# Designing a minibinder against guanylate kinase

The target is a guanylate kinase from Actinomycetota, an enzyme that transfers a phosphate from ATP to GMP. The binding site is mostly helical, bordered by short stretches of strand and loop, and it mixes hydrophobic side chains with charged ones, most of them acidic.

Target sequence: MIAKLVVLSGPSAVGKGTLASYIIEQNKDYELSVSATTRSPRPGEIDGISYRFVSEDEFSRMQQSNELLEWATVHGQHRYGTPRFPVEKALAEGKNVVLEIDVQGAFQVKKSFPEALLVFVNPPSFEELEARMEKRGTESPEDKLRRLETATSELSQADSFDFQVINDEVARCAQEVVDLVKSN

Starting binder, 93 residues: SDDNPLDAGLPPEERARRRRLNREYPRMRQVLVGQKFELMRQLRAVQDLGDAVDATGDPGLGRLRAAIPAAWASIDAQVRTVWNAYQAVLQLQ

In silico complex, binder last:
């Protein structure tokens, strides 16, 4: 079987990270992509493991040299991106690679790496998504509206993904993703 | 595509049924997406109206201001209904 780059996207709080971790923990032939970032390491973070920490100039060079499958600027003025070479190396070694990113990053990856398998992770219901996003009953109407607008925009793009899954139980959903990779 | 290769072993009548559903479910989802966007526009409009009323500070607008929360809640309930209809269609596949 040919190893695959698997991209997981979906609304905030849908459990993409837990899903990705479960897949990696249960399947030795899968590994997680390590992102590059321009922000400084925090205490406990290790270069090359947590992130690949690079300077602003090095990140710009990577962008110009097509060394990133996708990248974005986060509102704190830090850039994050997915280095191409480590992904390609892992695939050449027969390891599937899991990449957890937002919807716009997923579309960048598909353009940069057409063989990538895009999987959109859905919540089991609107009530479940809302419950996972709420911290307390103090949310303002404007905050709720922004949250709903963002989720609506992301869900409107789910049909552009290669597959959609529902994260009802992490183990079941993880096995579904693994089965999709094996069949494609 | 309406054809799913995994359906090739099914009886002809069942394959035809599966082809129709494979065609119809994406269309149903697209209709529901359109409804979600329209309802989001309405929520934004009601929120903006409330903000404008508050900004004027005109006591003559008190009844309008008092009606804003109920209008918002009614549209929000419709948003929830349409989202769950989308999830239901997705689960049929």
């Amino acid at each position: 079987m040919i190893a695959k780059l698997v991209v997981l996207s979906g609304p905030s709080a849908v459990g993409k990270g837990t899903l990705a971790s479960y897949i990696i923990e249960q399947n030795k032939d899968y590994e997680l992509s390590v992102s590059a970032t321009t922000r400084s390491p925090r205490p406990g973070e290790i270069d090359g493991i947590s992130y690949r920490f690079v300077s602003e100039d090095e990140f710009s060079r990577m962008q110009q040299s097509n060394e990133l499958l996708e990248w974005a600027t986060v509102h704190g003025q830090h850039r994050y991106g997915t280095p191409r070479f480590p992904v390609e190396k892992a695939l050449a070694e027969g390891k599937n690679v899991v990449l957890e990113i937002d919807v716009q990053g997923a579309f960048q990856v598909k353009k940069s790496f057409p063989e990538a398998l895009l999987v959109f992770v859905n919540p089991p219901s609107f009530e479940e998504l809302e419950a996972r996003m709420e911290k307390r009953g103090t949310e303002s109407p404007e905050d709720k509206l922004r949250r709903l607008e963002t989720a609506t925009s992301e869900l409107s793009q789910a049909d552009s993904f290669d597959f959609q899954v529902i994260n009802d139980e992490v183990a079941r959903c993880a096995q579904e993703v693994v089965d999709l990779v094996k069949s494609n | 595509s309406d054809d799913n290769p995994l359906d090739a072993g099914l009886p002809p009548e069942e394959r035809a049924r599966r082809r129709r559903l494979n065609r119809e479910y994406p269309r149903m989802r697209q209709v529901l997406v359109g409804q979600k966007f329209e309802l989001m526009r309405q929520l934004r409009a009601v929120q903006d109206l409330g903000d404008a009323v508050d900004a004027t500070g005109d006591p003559g607008l008190g009844r309008l201001r008092a009606a804003i929360p109920a209008a918002w809640a009614s549209i929000d309930a419709q948003v929830r209904t349409v989202w769950n209809a989308y999830q239901a269609v997705l689960q049929l596949q």

Two binder helices face the site. Helix 1 runs along the target from Glu142 to Asp159, while helix 2 reaches target residues including Phe126, Glu130, Leu155 and Ile166.

All structures and outcomes here come from computation, and none from an assay. Each step makes one mutation in the binder and compares the result with the parent, the best design up to that point.

## 1. Arg29Leu

Binder Arg29, on helix 1, forms a salt bridge with target Asp159. Replacing it with leucine is computed to be unfavorable, and the starting design remains the parent. The variant cannot be placed reliably on the target, so its contacts are unknown. Leucine has no charge to offer an aspartate, which makes the missing salt bridge a likely cause.

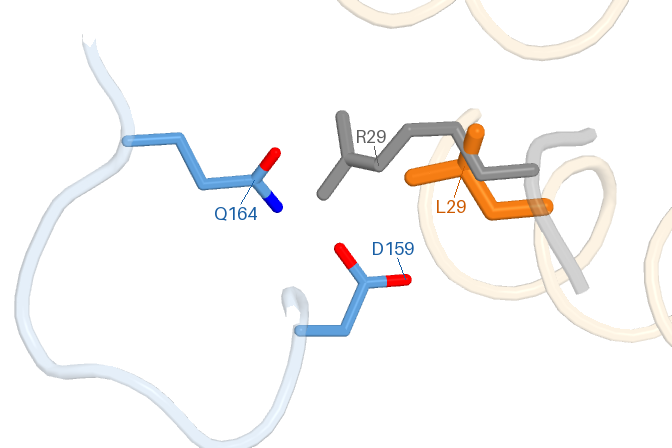
Arg29Leu overlaid on the parent's pose, with the old side chain in gray, the new one in orange, and target Asp159 and Gln164 in blue. In every panel, a dashed line is a polar contact in that particular model; the description keeps to bonds found in a majority of the models.

## 2. Asp76Leu

On helix 2, binder Asp76 makes a salt bridge with target Lys144. Leucine in its place is computed to be favorable, and this variant becomes the parent.

Leu76 only grazes target Phe126, Glu130 and Leu148. Elsewhere, binder Gln30 and Tyr86 gain hydrogen bonds to target Asp159, while binder Trp83 and Leu90 lose their packing against target Leu129 and Asn122, respectively. With so little new packing, the benefit may come from removing a negative charge near Glu130 and two hydrophobic side chains. A residue can form a salt bridge and still suit its surroundings poorly.

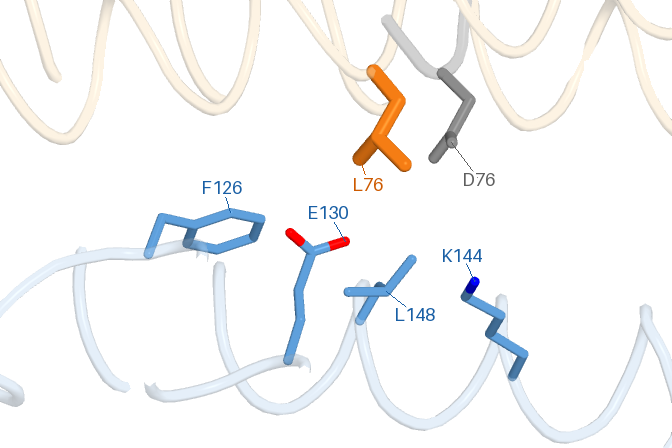
Asp76Leu among target Phe126, Glu130, Lys144 and Leu148.

## 3. Leu43Phe

Binder Leu43, on helix 1, rests against target Leu145. The mutation to phenylalanine keeps the position hydrophobic and enlarges it. It is computed to be strongly unfavorable and is dropped. No dependable binding geometry emerges, but a plausible reading is that the rigid ring does not fit where the smaller, branched leucine does.

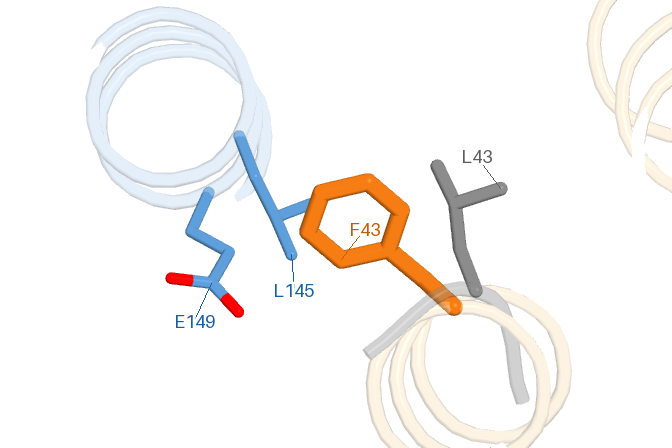
Leu43Phe superimposed on the parent's pose, beside target Leu145 and Glu149.

## 4. Arg29Asn

This step exchanges binder Arg29, the partner of target Asp159, for the polar residue asparagine. The result is computed to be strongly unfavorable, so arginine stays. The modelled complex is too uncertain to read contacts from. Asparagine can donate hydrogen bonds, but it probably lacks both the reach and the charge to replace the salt bridge.

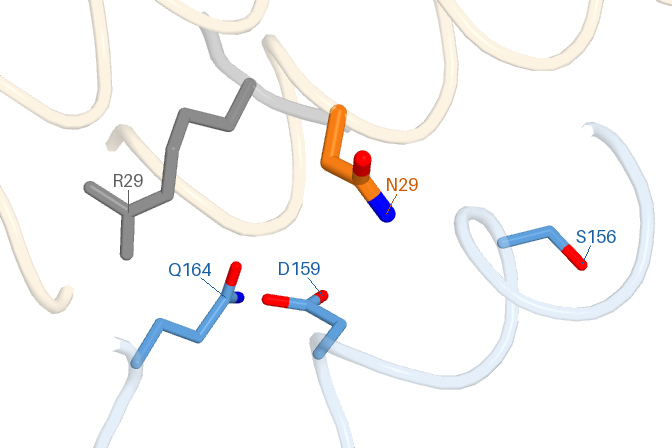
Arg29Asn with target Ser156, Asp159 and Gln164.

## 5. Arg29Tyr

Tyrosine, a large side chain tipped with a hydroxyl, now replaces binder Arg29 opposite target Asp159. This mutation is computed to be strongly unfavorable, and the parent is unchanged. Again the binder has no trustworthy placement. Aliphatic, small polar and aromatic replacements all fall short, and their shared lack of positive charge is the simplest explanation.

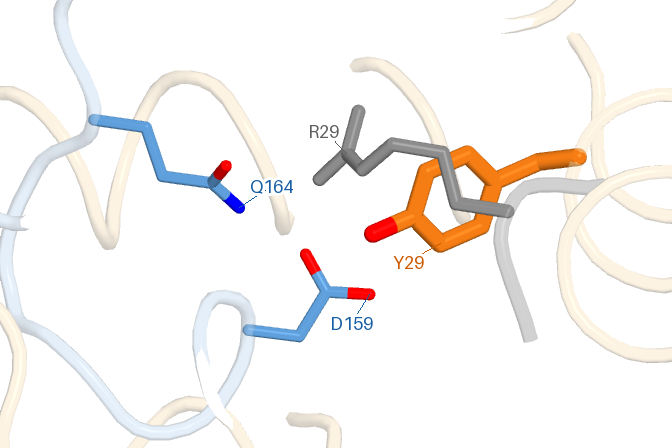
Arg29Tyr laid over the parent's pose, near target Asp159 and Gln164.

## 6. Arg44Lys

Binder Arg44, on helix 1, forms salt bridges with target Glu142 and Glu149 and lies against Leu145, with the target's positive Arg146 nearby. Lysine preserves the charge. The exchange is computed to be strongly unfavorable and is not kept.

The prediction gives no reliable view of Lys44. Arginine's broad guanidinium group can share hydrogen bonds between two carboxylates, and the shorter lysine, with a single amino group, may be unable to span them.

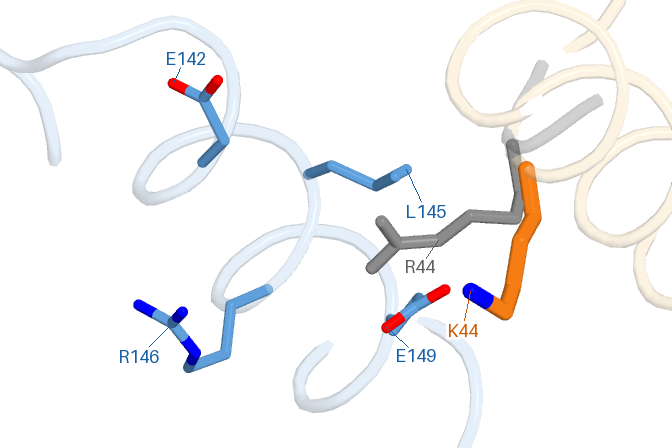
Arg44Lys with target Glu142, Leu145, Arg146 and Glu149.

## 7. Arg44Ile

Here binder Arg44 becomes isoleucine, putting a hydrophobic side chain where arginine meets target Leu145 and the two glutamates. The mutation is computed to be strongly unfavorable, and the parent keeps Arg44. This complex is also too uncertain to interpret. Together with the lysine result, it suggests that neither charge nor hydrophobic surface is enough alone, and that arginine's length and shape matter.

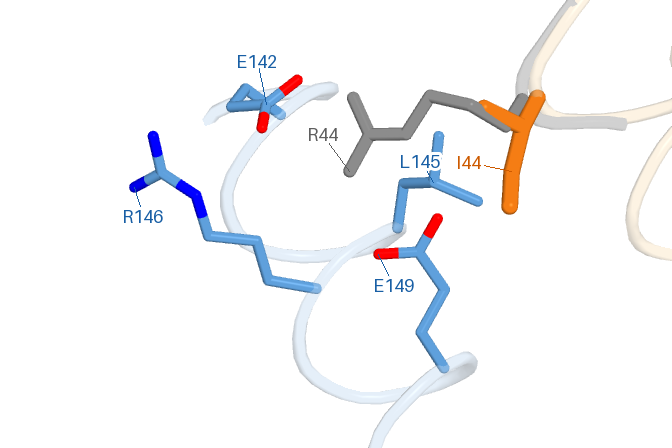
Arg44Ile overlaid on the parent's pose, with target Glu142, Leu145, Arg146 and Glu149.

## 8. Lys36Leu

Binder Lys36, on helix 1, makes only glancing contact with target Thr152, Leu155 and Ser156. Changing it to leucine is computed to be strongly favorable. The new parent carries both Lys36Leu and Asp76Leu.

Leu36 itself just brushes Thr152 and Leu155. Packing appears elsewhere, with binder Trp72 against target Leu145, Leu76 against target Phe126, and Trp83 against target Leu129. The hydrogen bonds from binder Gln30 and Tyr86 to target Asp159 disappear. Leucine's own contacts do not explain so large a gain. Possibly, removing a charge that has no partner on this uncharged patch lets the whole interface settle better.

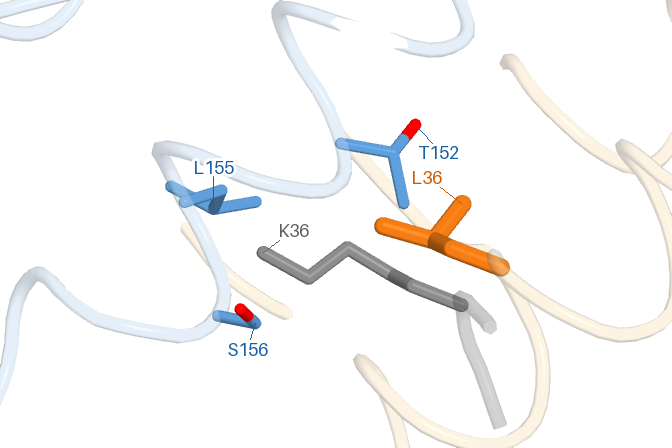
Lys36Leu facing target Thr152, Leu155 and Ser156.

## 9. Gln87Ile

Binder Gln87, on helix 2, hydrogen-bonds to the backbone of target Pro123. Isoleucine here is computed to be neutral, so the parent stands. The hydrogen bond is gone, but Ile87 and binder Leu90 now both lie against target Asn122. The added packing may roughly repay the lost polar contact.

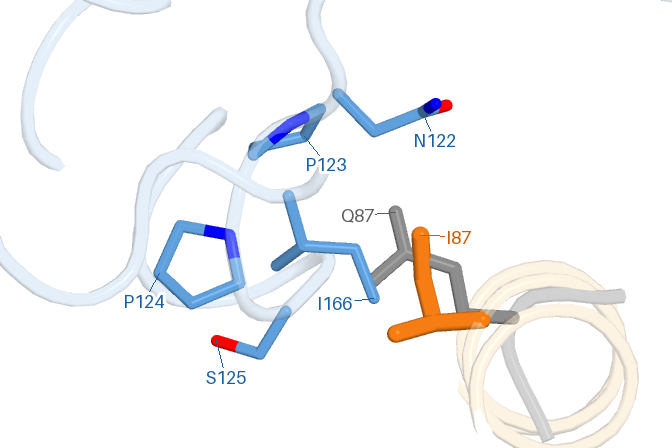
Gln87Ile with target Asn122, Pro123, Pro124, Ser125 and Ile166.

## 10. Gln91Arg

Near the binder's C terminus, Gln91 sits against target Ile166. Its mutation to arginine makes no appreciable computed difference and is not carried forward. Arg91 keeps the Ile166 contact and adds a hydrogen bond to the backbone of target Pro124. At the edge of an interface, where water competes for such bonds, an extra one may be worth little.

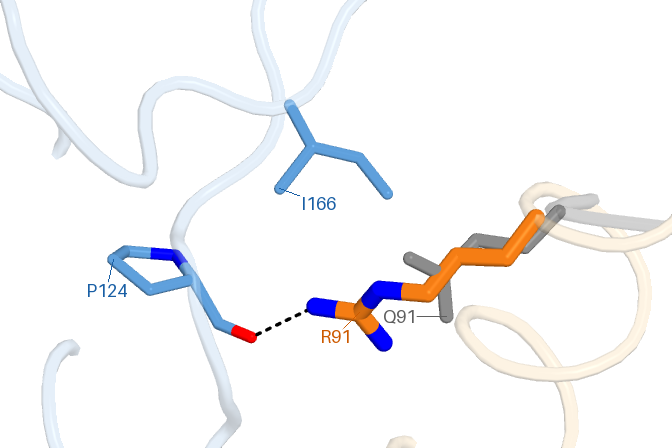
Gln91Arg beside target Pro124 and Ile166.

## 11. Asp48Ala

Binder Asp48, on helix 1, has no consistent contact with the target. Trimming it to alanine is computed to be neutral, and the parent is retained. Ala48 does not engage the target either. Removing a negative charge apparently brings no general benefit, even against an acidic site, when the side chain lies away from it.

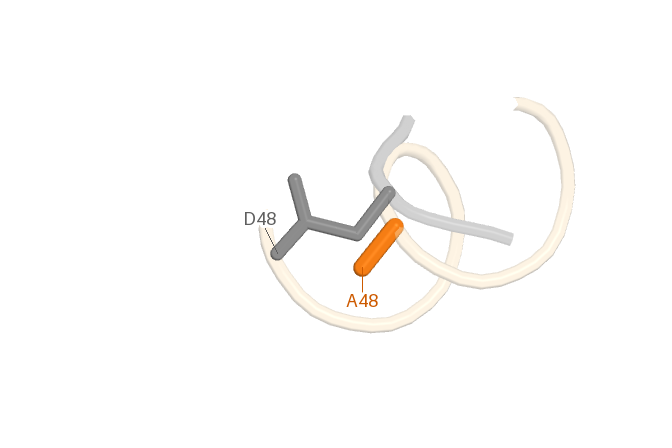
Asp48Ala, with no target residue near enough to be drawn.

## 12. Asn84Arg

On helix 2, binder Asn84 hydrogen-bonds to target Glu127 and to the backbone of target Phe126. With arginine at this position, the design is computed to be level with the parent, which stays in place. Arg84 trades those bonds for a salt bridge with Glu127, while binder Trp83 loses its packing against target Ala151 and Thr152. The gain and the losses probably offset one another.

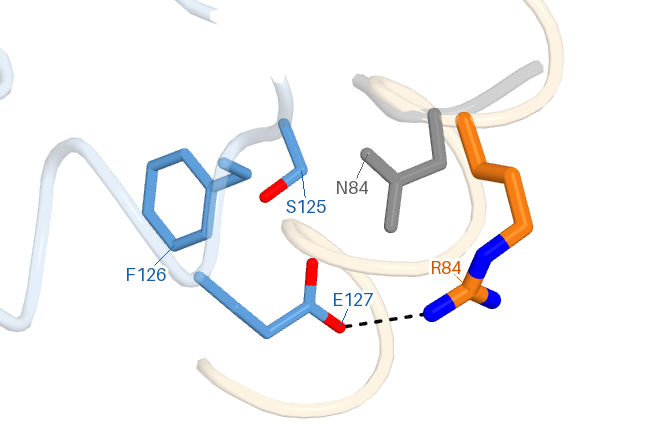
Asn84Arg next to target Ser125, Phe126 and Glu127.

## 13. Gln47Arg

Binder Gln47, on helix 1, hydrogen-bonds to target Glu142 and touches Leu145. Substituting arginine is computed to be neutral, so glutamine remains. Arg47 forms a salt bridge with Glu142 and lies along target Pro141, Glu142 and Leu145. Glutamine already supplies both a polar contact and packing, which may leave little for arginine to add.

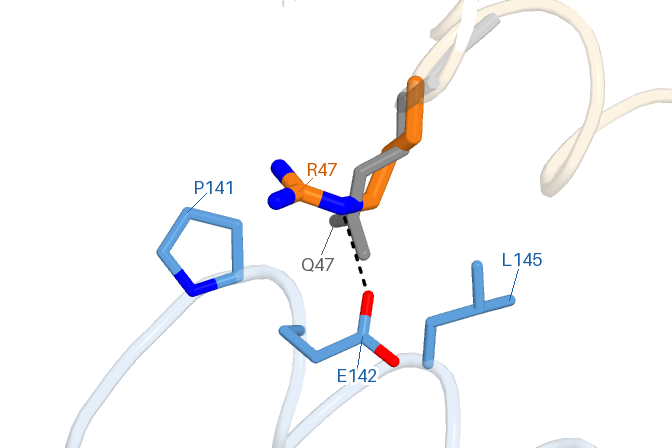
Gln47Arg with target Pro141, Glu142 and Leu145.

## 14. Leu76Lys

In the parent, binder Leu76 rests against target Phe126. A mutation to lysine is computed to change little and is not adopted.

Lys76 lies against target Glu130 and forms a salt bridge with it, while binder Arg80 loses its own bridge to that glutamate. Binder Gln30 also regains its hydrogen bond to target Asp159. One salt bridge seems simply to replace another. Since a positive residue does as well as leucine, the gain in step 2 more likely reflects the removal of aspartate than a need for a hydrophobic side chain.

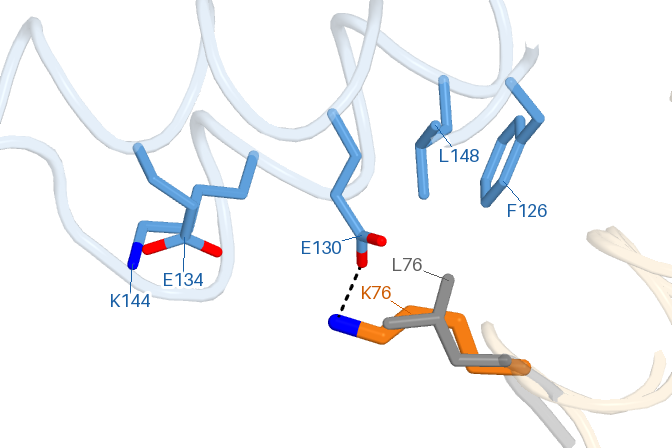
Leu76Lys among target Phe126, Glu130, Glu134, Lys144 and Leu148.

## 15. Leu36Arg

Binder Leu36, in light contact with target Thr152 and Leu155, is changed to arginine. The outcome is computed to be strongly unfavorable, and leucine is kept.

Arg36 skims target Thr152, Leu155 and Ser156, as the original lysine does. Binder Gln30 and Tyr86 recover their hydrogen bonds to target Asp159, and Tyr86 stops packing against Leu155. Both long, positive side chains fare much worse than leucine, which supports the inference that an unpaired charge is costly here. The extra hydrogen bonds evidently do not compensate.

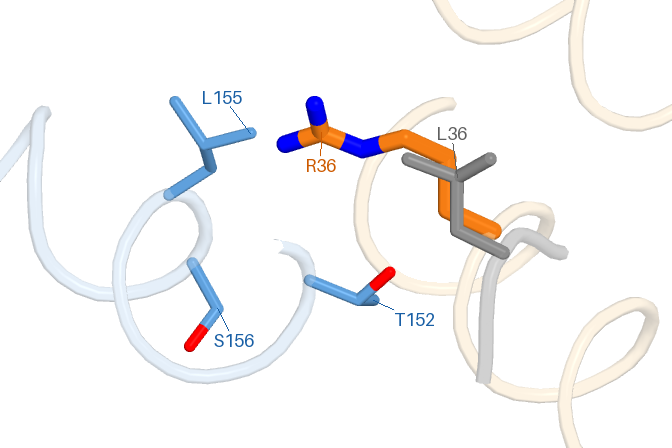
Leu36Arg facing target Thr152, Leu155 and Ser156.

## 16. Leu76Trp

Binder Leu76, which contacts target Phe126, is replaced by the much larger tryptophan. This is computed to be neutral, leaving the parent as it is.

Trp76 spreads over target Phe126, Glu130, Met133, Lys144 and Leu148 and hydrogen-bonds to Glu130. Other contacts shift: binder Gln47 and Trp72 leave target Leu145 to pack against Glu142 and Pro141, respectively. Binder Leu36 gains packing with target Thr152, and binder Phe37 loses it with target Ser153. There appears to be room for the ring, but the accompanying rearrangement may cancel what it adds.

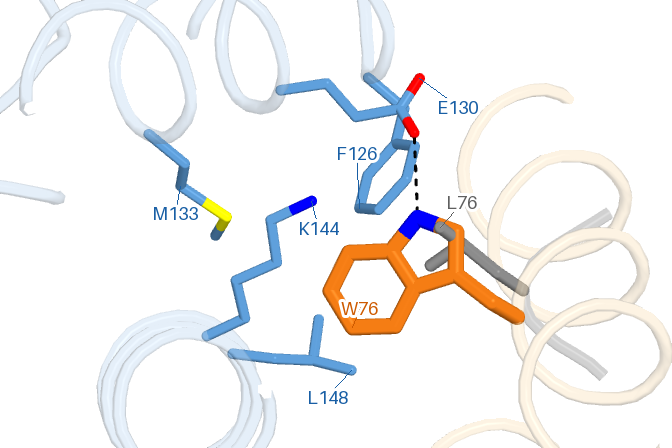
Leu76Trp with target Phe126, Glu130, Met133, Lys144 and Leu148.

## The resulting design and what the target favors

The best design overall is the parent from step 8, carrying Lys36Leu and Asp76Leu. It is computed to be strongly favorable relative to the start, and its interface is predicted with confidence.

Final sequence: SDDNPLDAGLPPEERARRRRLNREYPRMRQVLVGQLFELMRQLRAVQDLGDAVDATGDPGLGRLRAAIPAAWASILAQVRTVWNAYQAVLQLQ

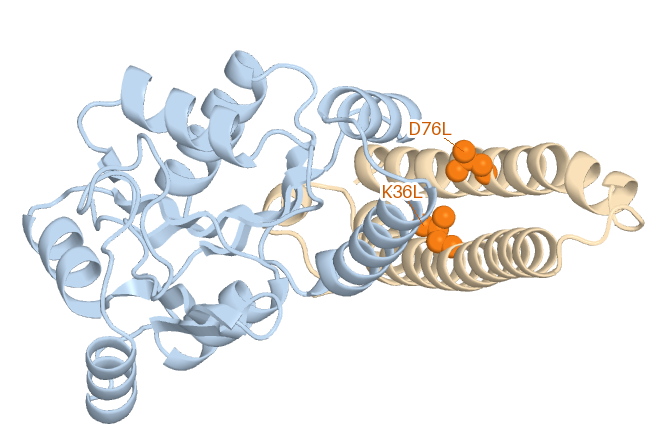
The whole final complex, with the target in pale blue, the binder in pale orange, and the side chains from Lys36Leu and Asp76Leu as orange spheres.

On binder helix 1, the predictions favor two arginines matched to target acids: Arg29 for Asp159, and Arg44 for Glu142 and Glu149. Between them runs a hydrophobic face, with leucine preferred at position 36, near target Thr152 and Leu155, and at position 43, against target Leu145. Binder Val33, Phe37 and Met40 complete this face in the model, though no step tests them.

On helix 2, the modelled packing centers on binder Trp83, with Val79 and Arg80 joining it against target Phe126; these are also untested. Binder position 76 does better with leucine than with aspartate, and accepts lysine or tryptophan about as well as leucine. Positions 47, 48, 84, 87 and 91 each tolerate the one substitution tried, without gain.

The predictions argue against an uncharged residue at binder position 29, lysine or arginine at 36, phenylalanine at 43, lysine or isoleucine at 44, and aspartate at 76. They favor a binder that keeps its two anchoring arginines, presents well-fitting hydrophobic side chains between them, and keeps negative charge away from the target's Phe126 and Glu130.